Biochemist: The target is a transposase IS200-like domain-containing protein.

Target sequence: MGVTLRTNANIAFQCAYHVVWCPKYRRKVIGGRMERRLKEIIVEVIEEKGAWLIEMETMPDHVHLLVEVDPQYGVHKLVKAIKGRSSRLLREEFPWLRSRLPSLWTNSYFVATVGGAPLSVIKRYVETQKDR

Starting minibinder: DDDDDYDIRLKGIVRIGDVSLPIAIFADDDEDFKLAAELLVEFIKWIAKSLGYKKGITIVLSSDNYTLEIVIN

Backbone model:
């Protein structure tokens, strides 16, 4: 009788992802009422797509998300939905975004797959961005 | 910004001691890629420090088109 190795990468764990992106040119445009609306839109999309928000912090020049997503849906699809909807709605609600930037977001982001031991470290990283 | 149509430009695994973090950067062009890469470097440096890794660690990520080298001092 061999030892059953429990690898939880695909069956017992939901995958957690740390996602970071920024406004075009990494311009410092996230603040005030725009920042509040951005956070509301992110939450709405996450809930609509059946994902779980673990942590979110917005900085003037970038956004941090830590989310759990069904691996079959995929984090790329979620990020595209968030960036697409937020770009459309925020540029409509805050017209100064259209005059300052050719697009709200870069066409880029990074993602790290987070599981096991580093999750608490990453939650703390995201959480401490606002506390400085 | 009408369409988030972009591909993976860098894919790899960041290894910090015994911790492995699969990563990817999605990007449409070199300028936007560099901005995402800068954010990734900031993240990796913080994580390594928080995990207790000492100065002098070099972490190398590579793909077919790119090599990203991160030095923690």
């Amino acid at each position: 009788m061999g030892v059953t190795l429990r690898t939880n990468a695909n069956i017992a764990f939901q995958c957690a992802y740390h996602v970071v992106w920024c406004p075009k040119y990494r311009r410092k445009v996230i603040g005030g009422r725009m920042e509040r609306r951005l956070k509301e839109i992110i939450v709405e999309v996450i809930e609509e797509k059946g994902a779980w928000l673990i942590e979110m912090e917005t900085m003037p020049d970038h956004v941090h998300l830590l989310v759990e997503v069904d691996p079959q849906y995929g984090v790329h699809k979620l990020v595209k939905a968030i960036k697409g909807r937020s770009s459309r709605l925020l540029r409509e609600e805050f017209p100064w975004l259209r005059s300052r930037l050719p697009s709200l977001w870069t066409n880029s982001y990074f993602v790290a797959t987070v599981g096991g031991a580093p999750l608490s470290v990453i939650k703390r990283y995201v959480e401490t961005q606002k506390d400085r | 910004d009408d369409d988030d149509d972009y591909d993976i430009r860098l894919k790899g695994i960041v290894r910090i001691g015994d911790v492995s973090l699969p990563i990817a950067i999605f990007a449409d062009d070199d300028e936007d890629f560099k901005l995402a890469a800068e954010l990734l470097v900031e993240f990796i440096k913080w994580i390594a420090k928080s995990l207790g890794y000492k100065k002098g660690i070099t972490i190398v990520l590579s793909s077919d088109n790119y090599t990203l080298e991160i030095v923690i001092n």

All structures and binding effects here are computed predictions, not measurements.

The first candidate changes binder Tyr6 to Asn, Ala24 to Leu and Leu39 to Phe. Tyr6 touches target Lys83 and residues 107–109, Ala24 pairs with target Val111, and Leu39 nestles against target Val20, Trp21 and Phe110. I'm curious whether this binds more firmly than the starting design, our reference.

Structural biologist: No, far less firmly, by prediction. Leu24 keeps its pairing, but Asn6 only grazes target Asn107, Phe39 loses Trp21, and binder Asp28 loses a backbone hydrogen bond. No single substitution can be blamed.

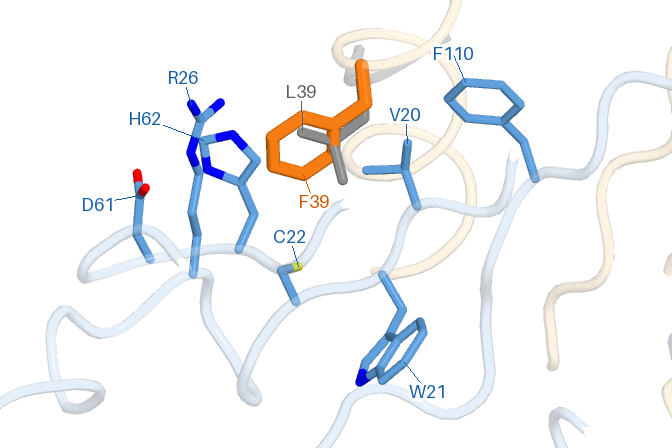
Leu39 to Phe near target Val20, Trp21 and Phe110, with the old side chain gray, the new orange and target residues blue. In every panel, a dashed line is a polar contact in that particular model; a bond that most other predictions lack is treated as absent in the text.

Biochemist: Binder Trp46, on the helix, lies against target Val121, Arg124 and Tyr125. Does Trp46 to Ala improve complementarity?

Structural biologist: No, predicted binding is unchanged, so the reference stays. Alanine retains only Tyr125, but binder Ile47 and Leu51 pick up Tyr125 and Val121, perhaps compensating.

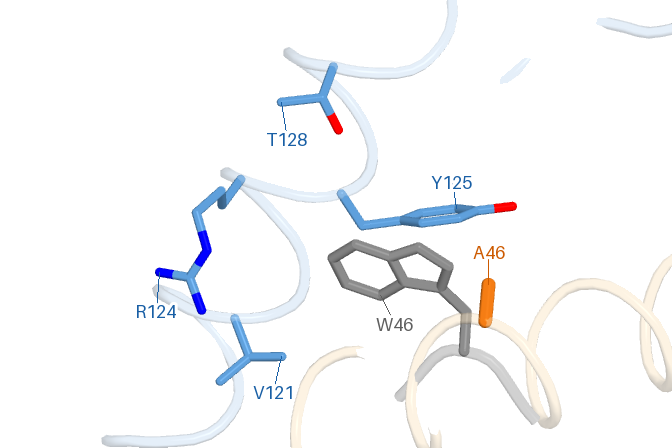
Trp46 to Ala beside target Val121, Arg124 and Tyr125.

Biochemist: Give me a call on Phe26 to Tyr, Ser50 to Glu and Glu69 to Thr. Phe26 touches target His76 and Tyr109, Ser50 brushes target Val121, and Glu69 makes no lasting contact.

Structural biologist: Keep; predicted binding improves, making this the reference. Tyr26 holds Tyr109 but leaves His76, Thr69 stays unengaged, and Glu50 forms a salt bridge with target Arg124. That charge pairing may help, though its contribution isn't isolated.

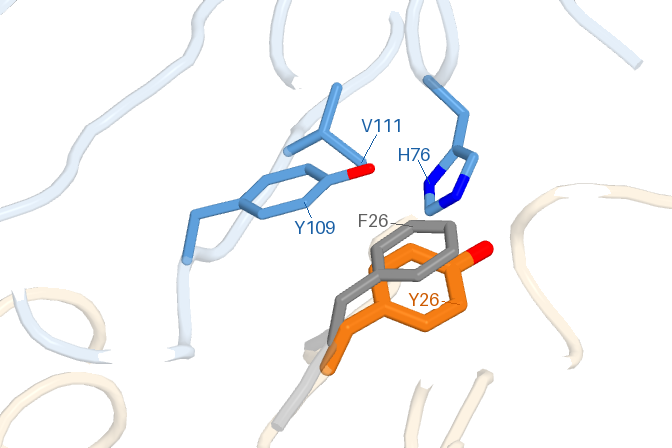
Phe26 to Tyr beside target His76 and Tyr109.

Biochemist: Binder Asp32 forms a salt bridge with target Lys24 and hydrogen-bonds to the backbone of target Asn107. Does Asp32 to Met hold the target more firmly?

Structural biologist: No, far less firmly in the model. Methionine touches both residues but makes neither bond, suggesting this site needs the carboxylate.

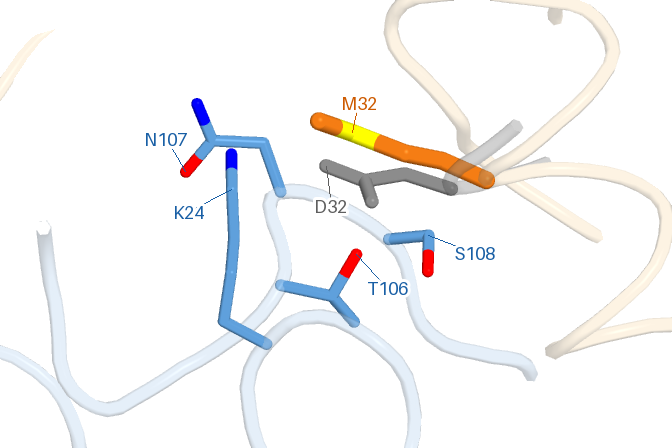
Asp32 to Met beside target Lys24 and Asn107.

Biochemist: Do Asp2 to Leu, Leu21 to Glu and Leu39 to Glu improve the fit? Asp2 touches target His76, Leu21 skims target Pro118, and Leu39 sits among target Val20, His62 and Phe110.

Structural biologist: No, predicted binding worsens sharply. Leu2 leaves His76, and Glu21 hydrogen-bonds to target Ala117. Glu39 pairs with target Arg26, which loses binder Glu42. Putting charge in a largely nonpolar pocket is one plausible cost.

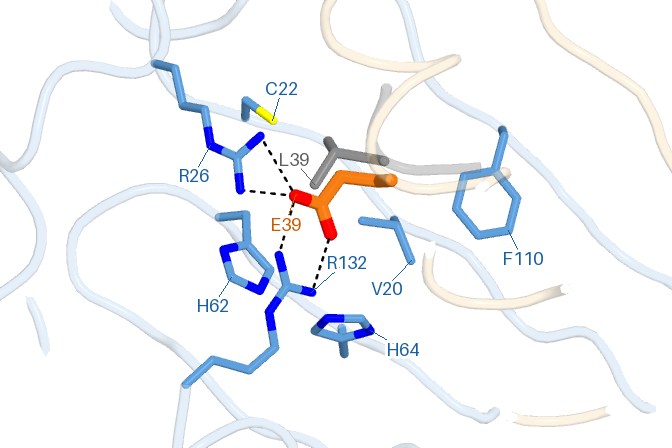
Leu39 to Glu among target Val20, Arg26 and Phe110.

Biochemist: Keep or cut Asp2 to Leu, Val19 to Trp and Asp32 to Thr? The originals contact target His76, Pro118 and Lys24, respectively.

Structural biologist: Cut; computed binding worsens. Trp19 adds target Val121, but Leu2 disengages and Thr32 keeps only its backbone bond to target Ser108. The missing carboxylate may again matter.

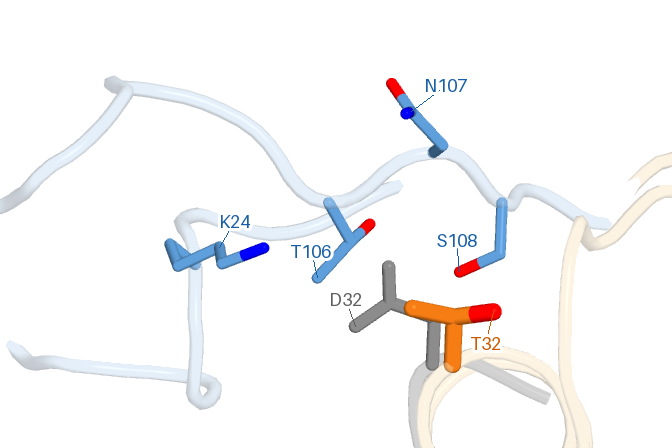
Asp32 to Thr beside target Lys24 and Ser108.

Biochemist: I wonder whether Asp3 to Gln, Leu39 to Val and Glu42 to Gln give a firmer hold. Asp3 grazes target His76, Leu39 fills its pocket, and Glu42 pairs with target Arg26.

Structural biologist: No, the predicted hold is about as firm. Gln3 brushes target Lys80, Gln42 gives up the salt bridge, and Val39 keeps most pocket contacts. A smaller aliphatic residue seems tolerable, and that bridge dispensable.

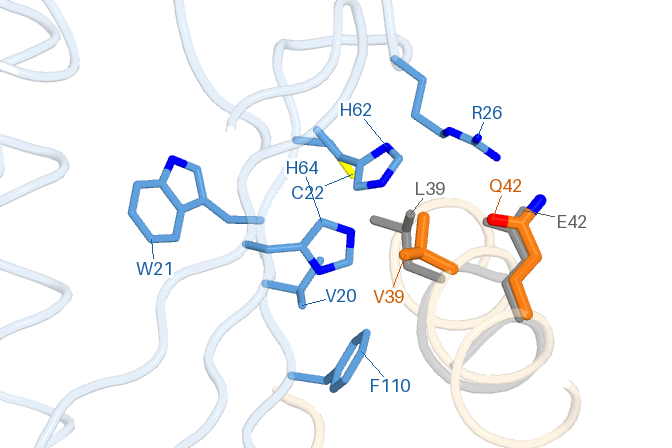
Leu39 to Val and Glu42 to Gln near target Val20, Arg26 and Phe110.

Biochemist: Binder Glu50 pairs with target Arg124. Does Glu50 to Asn improve complementarity?

Structural biologist: No, modelled binding is unchanged. Asparagine hydrogen-bonds to Arg124, so a neutral polar partner apparently suffices.

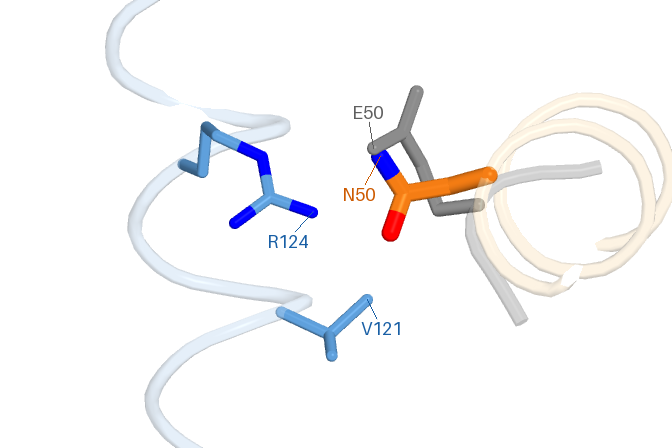
Glu50 to Asn beside target Val121 and Arg124.

Biochemist: Your call on Ile23 to Gln? This binder strand residue rests on target Ala112.

Structural biologist: Cut; predicted binding is far worse. Glutamine still reaches Ala112, and binder Tyr6 and Leu21 even gain contacts. The likely cost is burying an amide without hydrogen-bond partners.

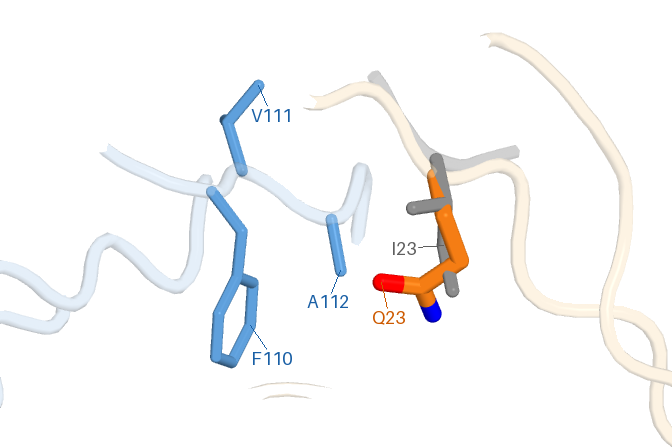
Ile23 to Gln beside target Phe110 and Ala112.

Biochemist: Is binding firmer with Ala24 to Trp, Ala27 to Val and Phe43 to Trp? The alanines meet target Val111 and Ser108, while Phe43 lies among target His18, Phe110 and Tyr125.

Structural biologist: No, it's predicted to be much weaker. Trp24 adds packing and Trp43 hydrogen-bonds to His18, but Val27 scarcely meets Ser108, and binder Tyr6 and Asp28 lose interactions with target Asn107. Added bulk may unsettle that end of the strand.

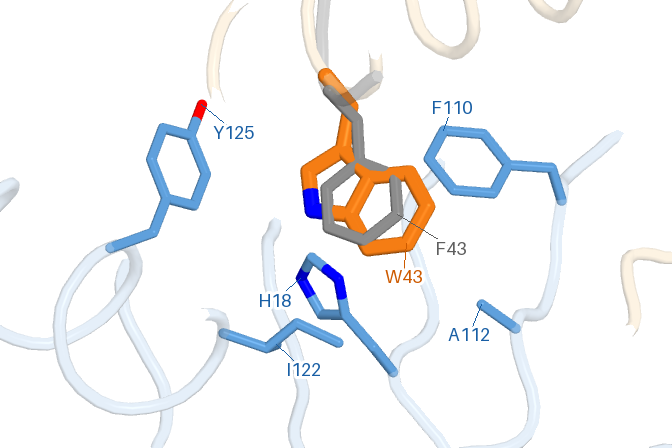
Phe43 to Trp among target His18, Phe110 and Tyr125.

Biochemist: In the current reference, Trp46 touches target Val121 and Tyr125. Does Trp46 to Ala improve the fit here?

Structural biologist: Yes, predicted binding improves, and this becomes the reference. Ala46 keeps Tyr125, while binder Ile47 and Leu51 again gain Tyr125 and Val121. The same substitution was neutral earlier, so context seems to matter. Perhaps Glu50, one helical turn away, benefits from the room, as it now pairs with target Arg124 and Arg132.

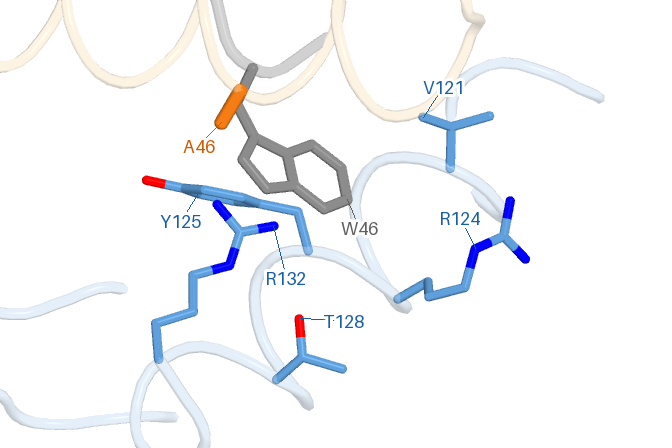
Trp46 to Ala near target Val121, Tyr125 and Arg132.

Biochemist: Binder Asp1 only grazes target His76. Asp1 to Tyr: keep, cut or indifferent?

Structural biologist: Indifferent; computed binding is flat, so Asp1 stays. Tyrosine settles against His76, but a probably mobile chain end may gain little from that.

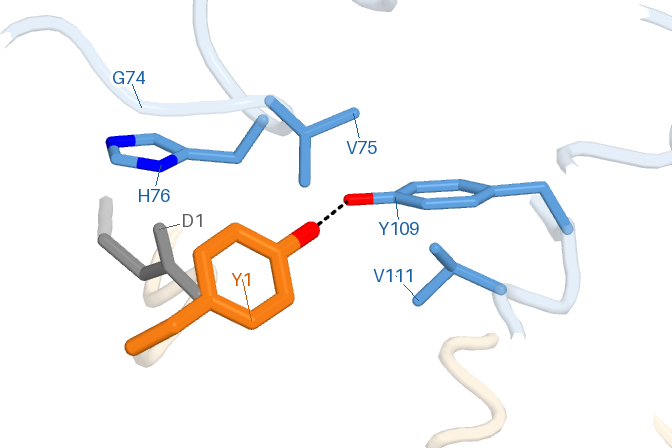
Asp1 to Tyr near target His76 and Tyr109.

Biochemist: Binder Ala27 sits against target Ser108. Does Ala27 to Ser bind more firmly?

Structural biologist: No, just as firmly, by prediction. Serine keeps that contact, probably because it is similarly small.

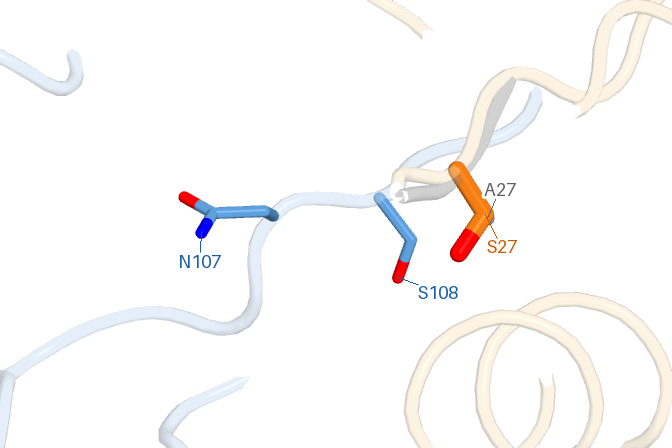
Ala27 to Ser beside target Asn107 and Ser108.

Biochemist: Binder Pro22 both rests on target Thr113 and pairs with its backbone. Does Pro22 to Leu improve complementarity?

Structural biologist: No, modelled binding worsens greatly. The backbone bond survives, but the packing goes. Despite new contacts elsewhere, binder Val19 and Phe43 lose target Pro118 and Ile122. Proline's rigid ring may set the strand's shape.

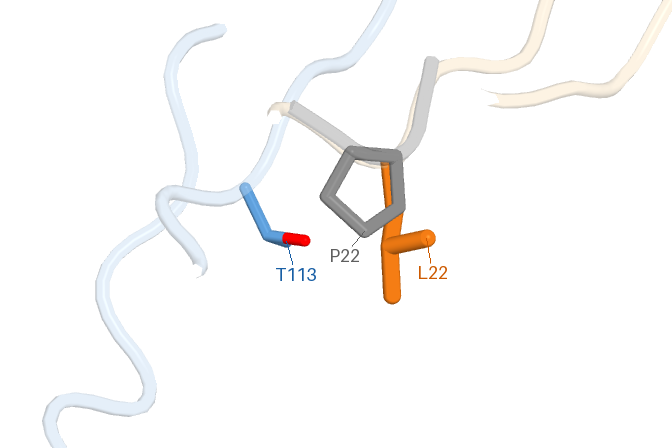
Pro22 to Leu beside target Thr113.

Biochemist: What's your call on Asp1 to Ser, Asp3 to Ser and Ile25 to Val? Both aspartates brush target His76, and Ile25 skims target Tyr109 and Phe110.

Structural biologist: Indifferent; predicted binding is flat. The serines disengage, Val25 remains marginal, and binder Glu38 loses its bridge to target Arg26. These contacts appear peripheral.

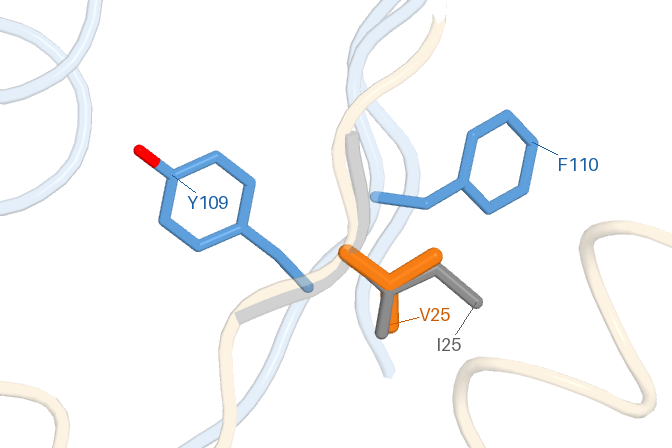
Ile25 to Val beside target Tyr109 and Phe110.

Biochemist: Binder Phe43 contacts target His18, Phe110, Ile122 and Tyr125. I'm curious whether Phe43 to Tyr grips more firmly.

Structural biologist: No, about as firmly in the model. Tyrosine keeps those neighbors, adds target Ala112 and hydrogen-bonds to His18. That bond may merely repay the cost of stripping water from the hydroxyl.

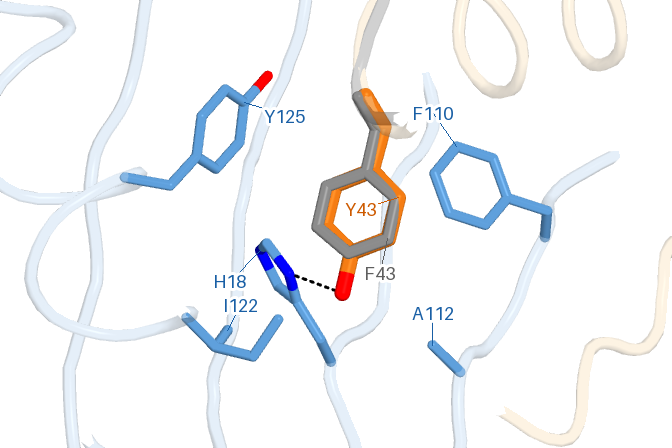
Phe43 to Tyr among target His18, Phe110 and Tyr125.

Biochemist: Binder Asp29, in a loop, has no persistent target contact. Does Asp29 to Leu improve the fit?

Structural biologist: No, predicted binding is unchanged. A few contacts shift elsewhere, but leucine finds no partner either, which probably explains it.

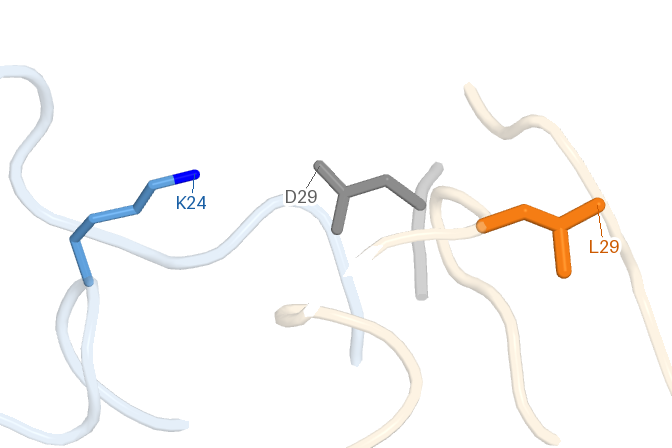
Asp29 to Leu near target Lys24.

Biochemist: Which design is best overall?

Structural biologist: The one carrying Phe26 to Tyr, Trp46 to Ala, Ser50 to Glu and Glu69 to Thr. It is predicted to bind far better than the start, with a confidently modelled interface.

Final sequence: DDDDDYDIRLKGIVRIGDVSLPIAIYADDDEDFKLAAELLVEFIKAIAKELGYKKGITIVLSSDNYTLTIVIN

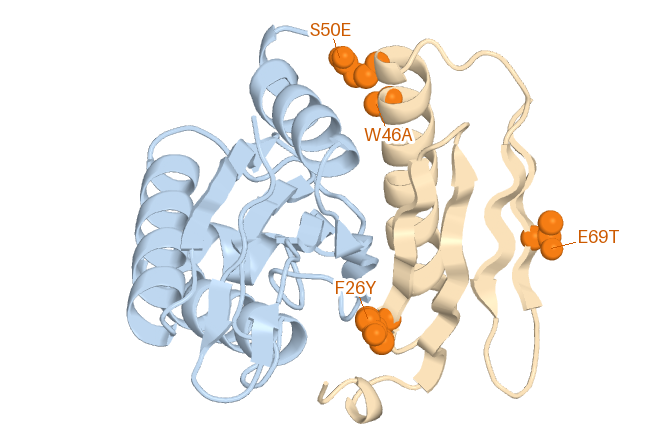
The final complex, with the target pale blue, the binder pale orange and substituted side chains as orange spheres.

Biochemist: So what does this target want from a binder?

Structural biologist: The predictions favor backbone pairing between binder residues 22–28 and target residues 107–113, with proline at 22 and hydrophobic isoleucine at 23. Small residues look safest at 24 and 27, though larger ones appear only in combination.

On the binder helix, they favor Asp32 facing target Lys24 and Asn107, an aliphatic residue at 39, and phenylalanine or tyrosine at 43 against target Phe110. Farther along, they favor alanine at 46 alongside a polar partner for target Arg124 at 50, with Ile47 and Leu51 covering the target's helix.

They argue against removing Pro22 or Asp32, making position 23 polar and, less certainly, putting charge or an aromatic ring at 39. Extra contacts alone don't ensure better predicted binding.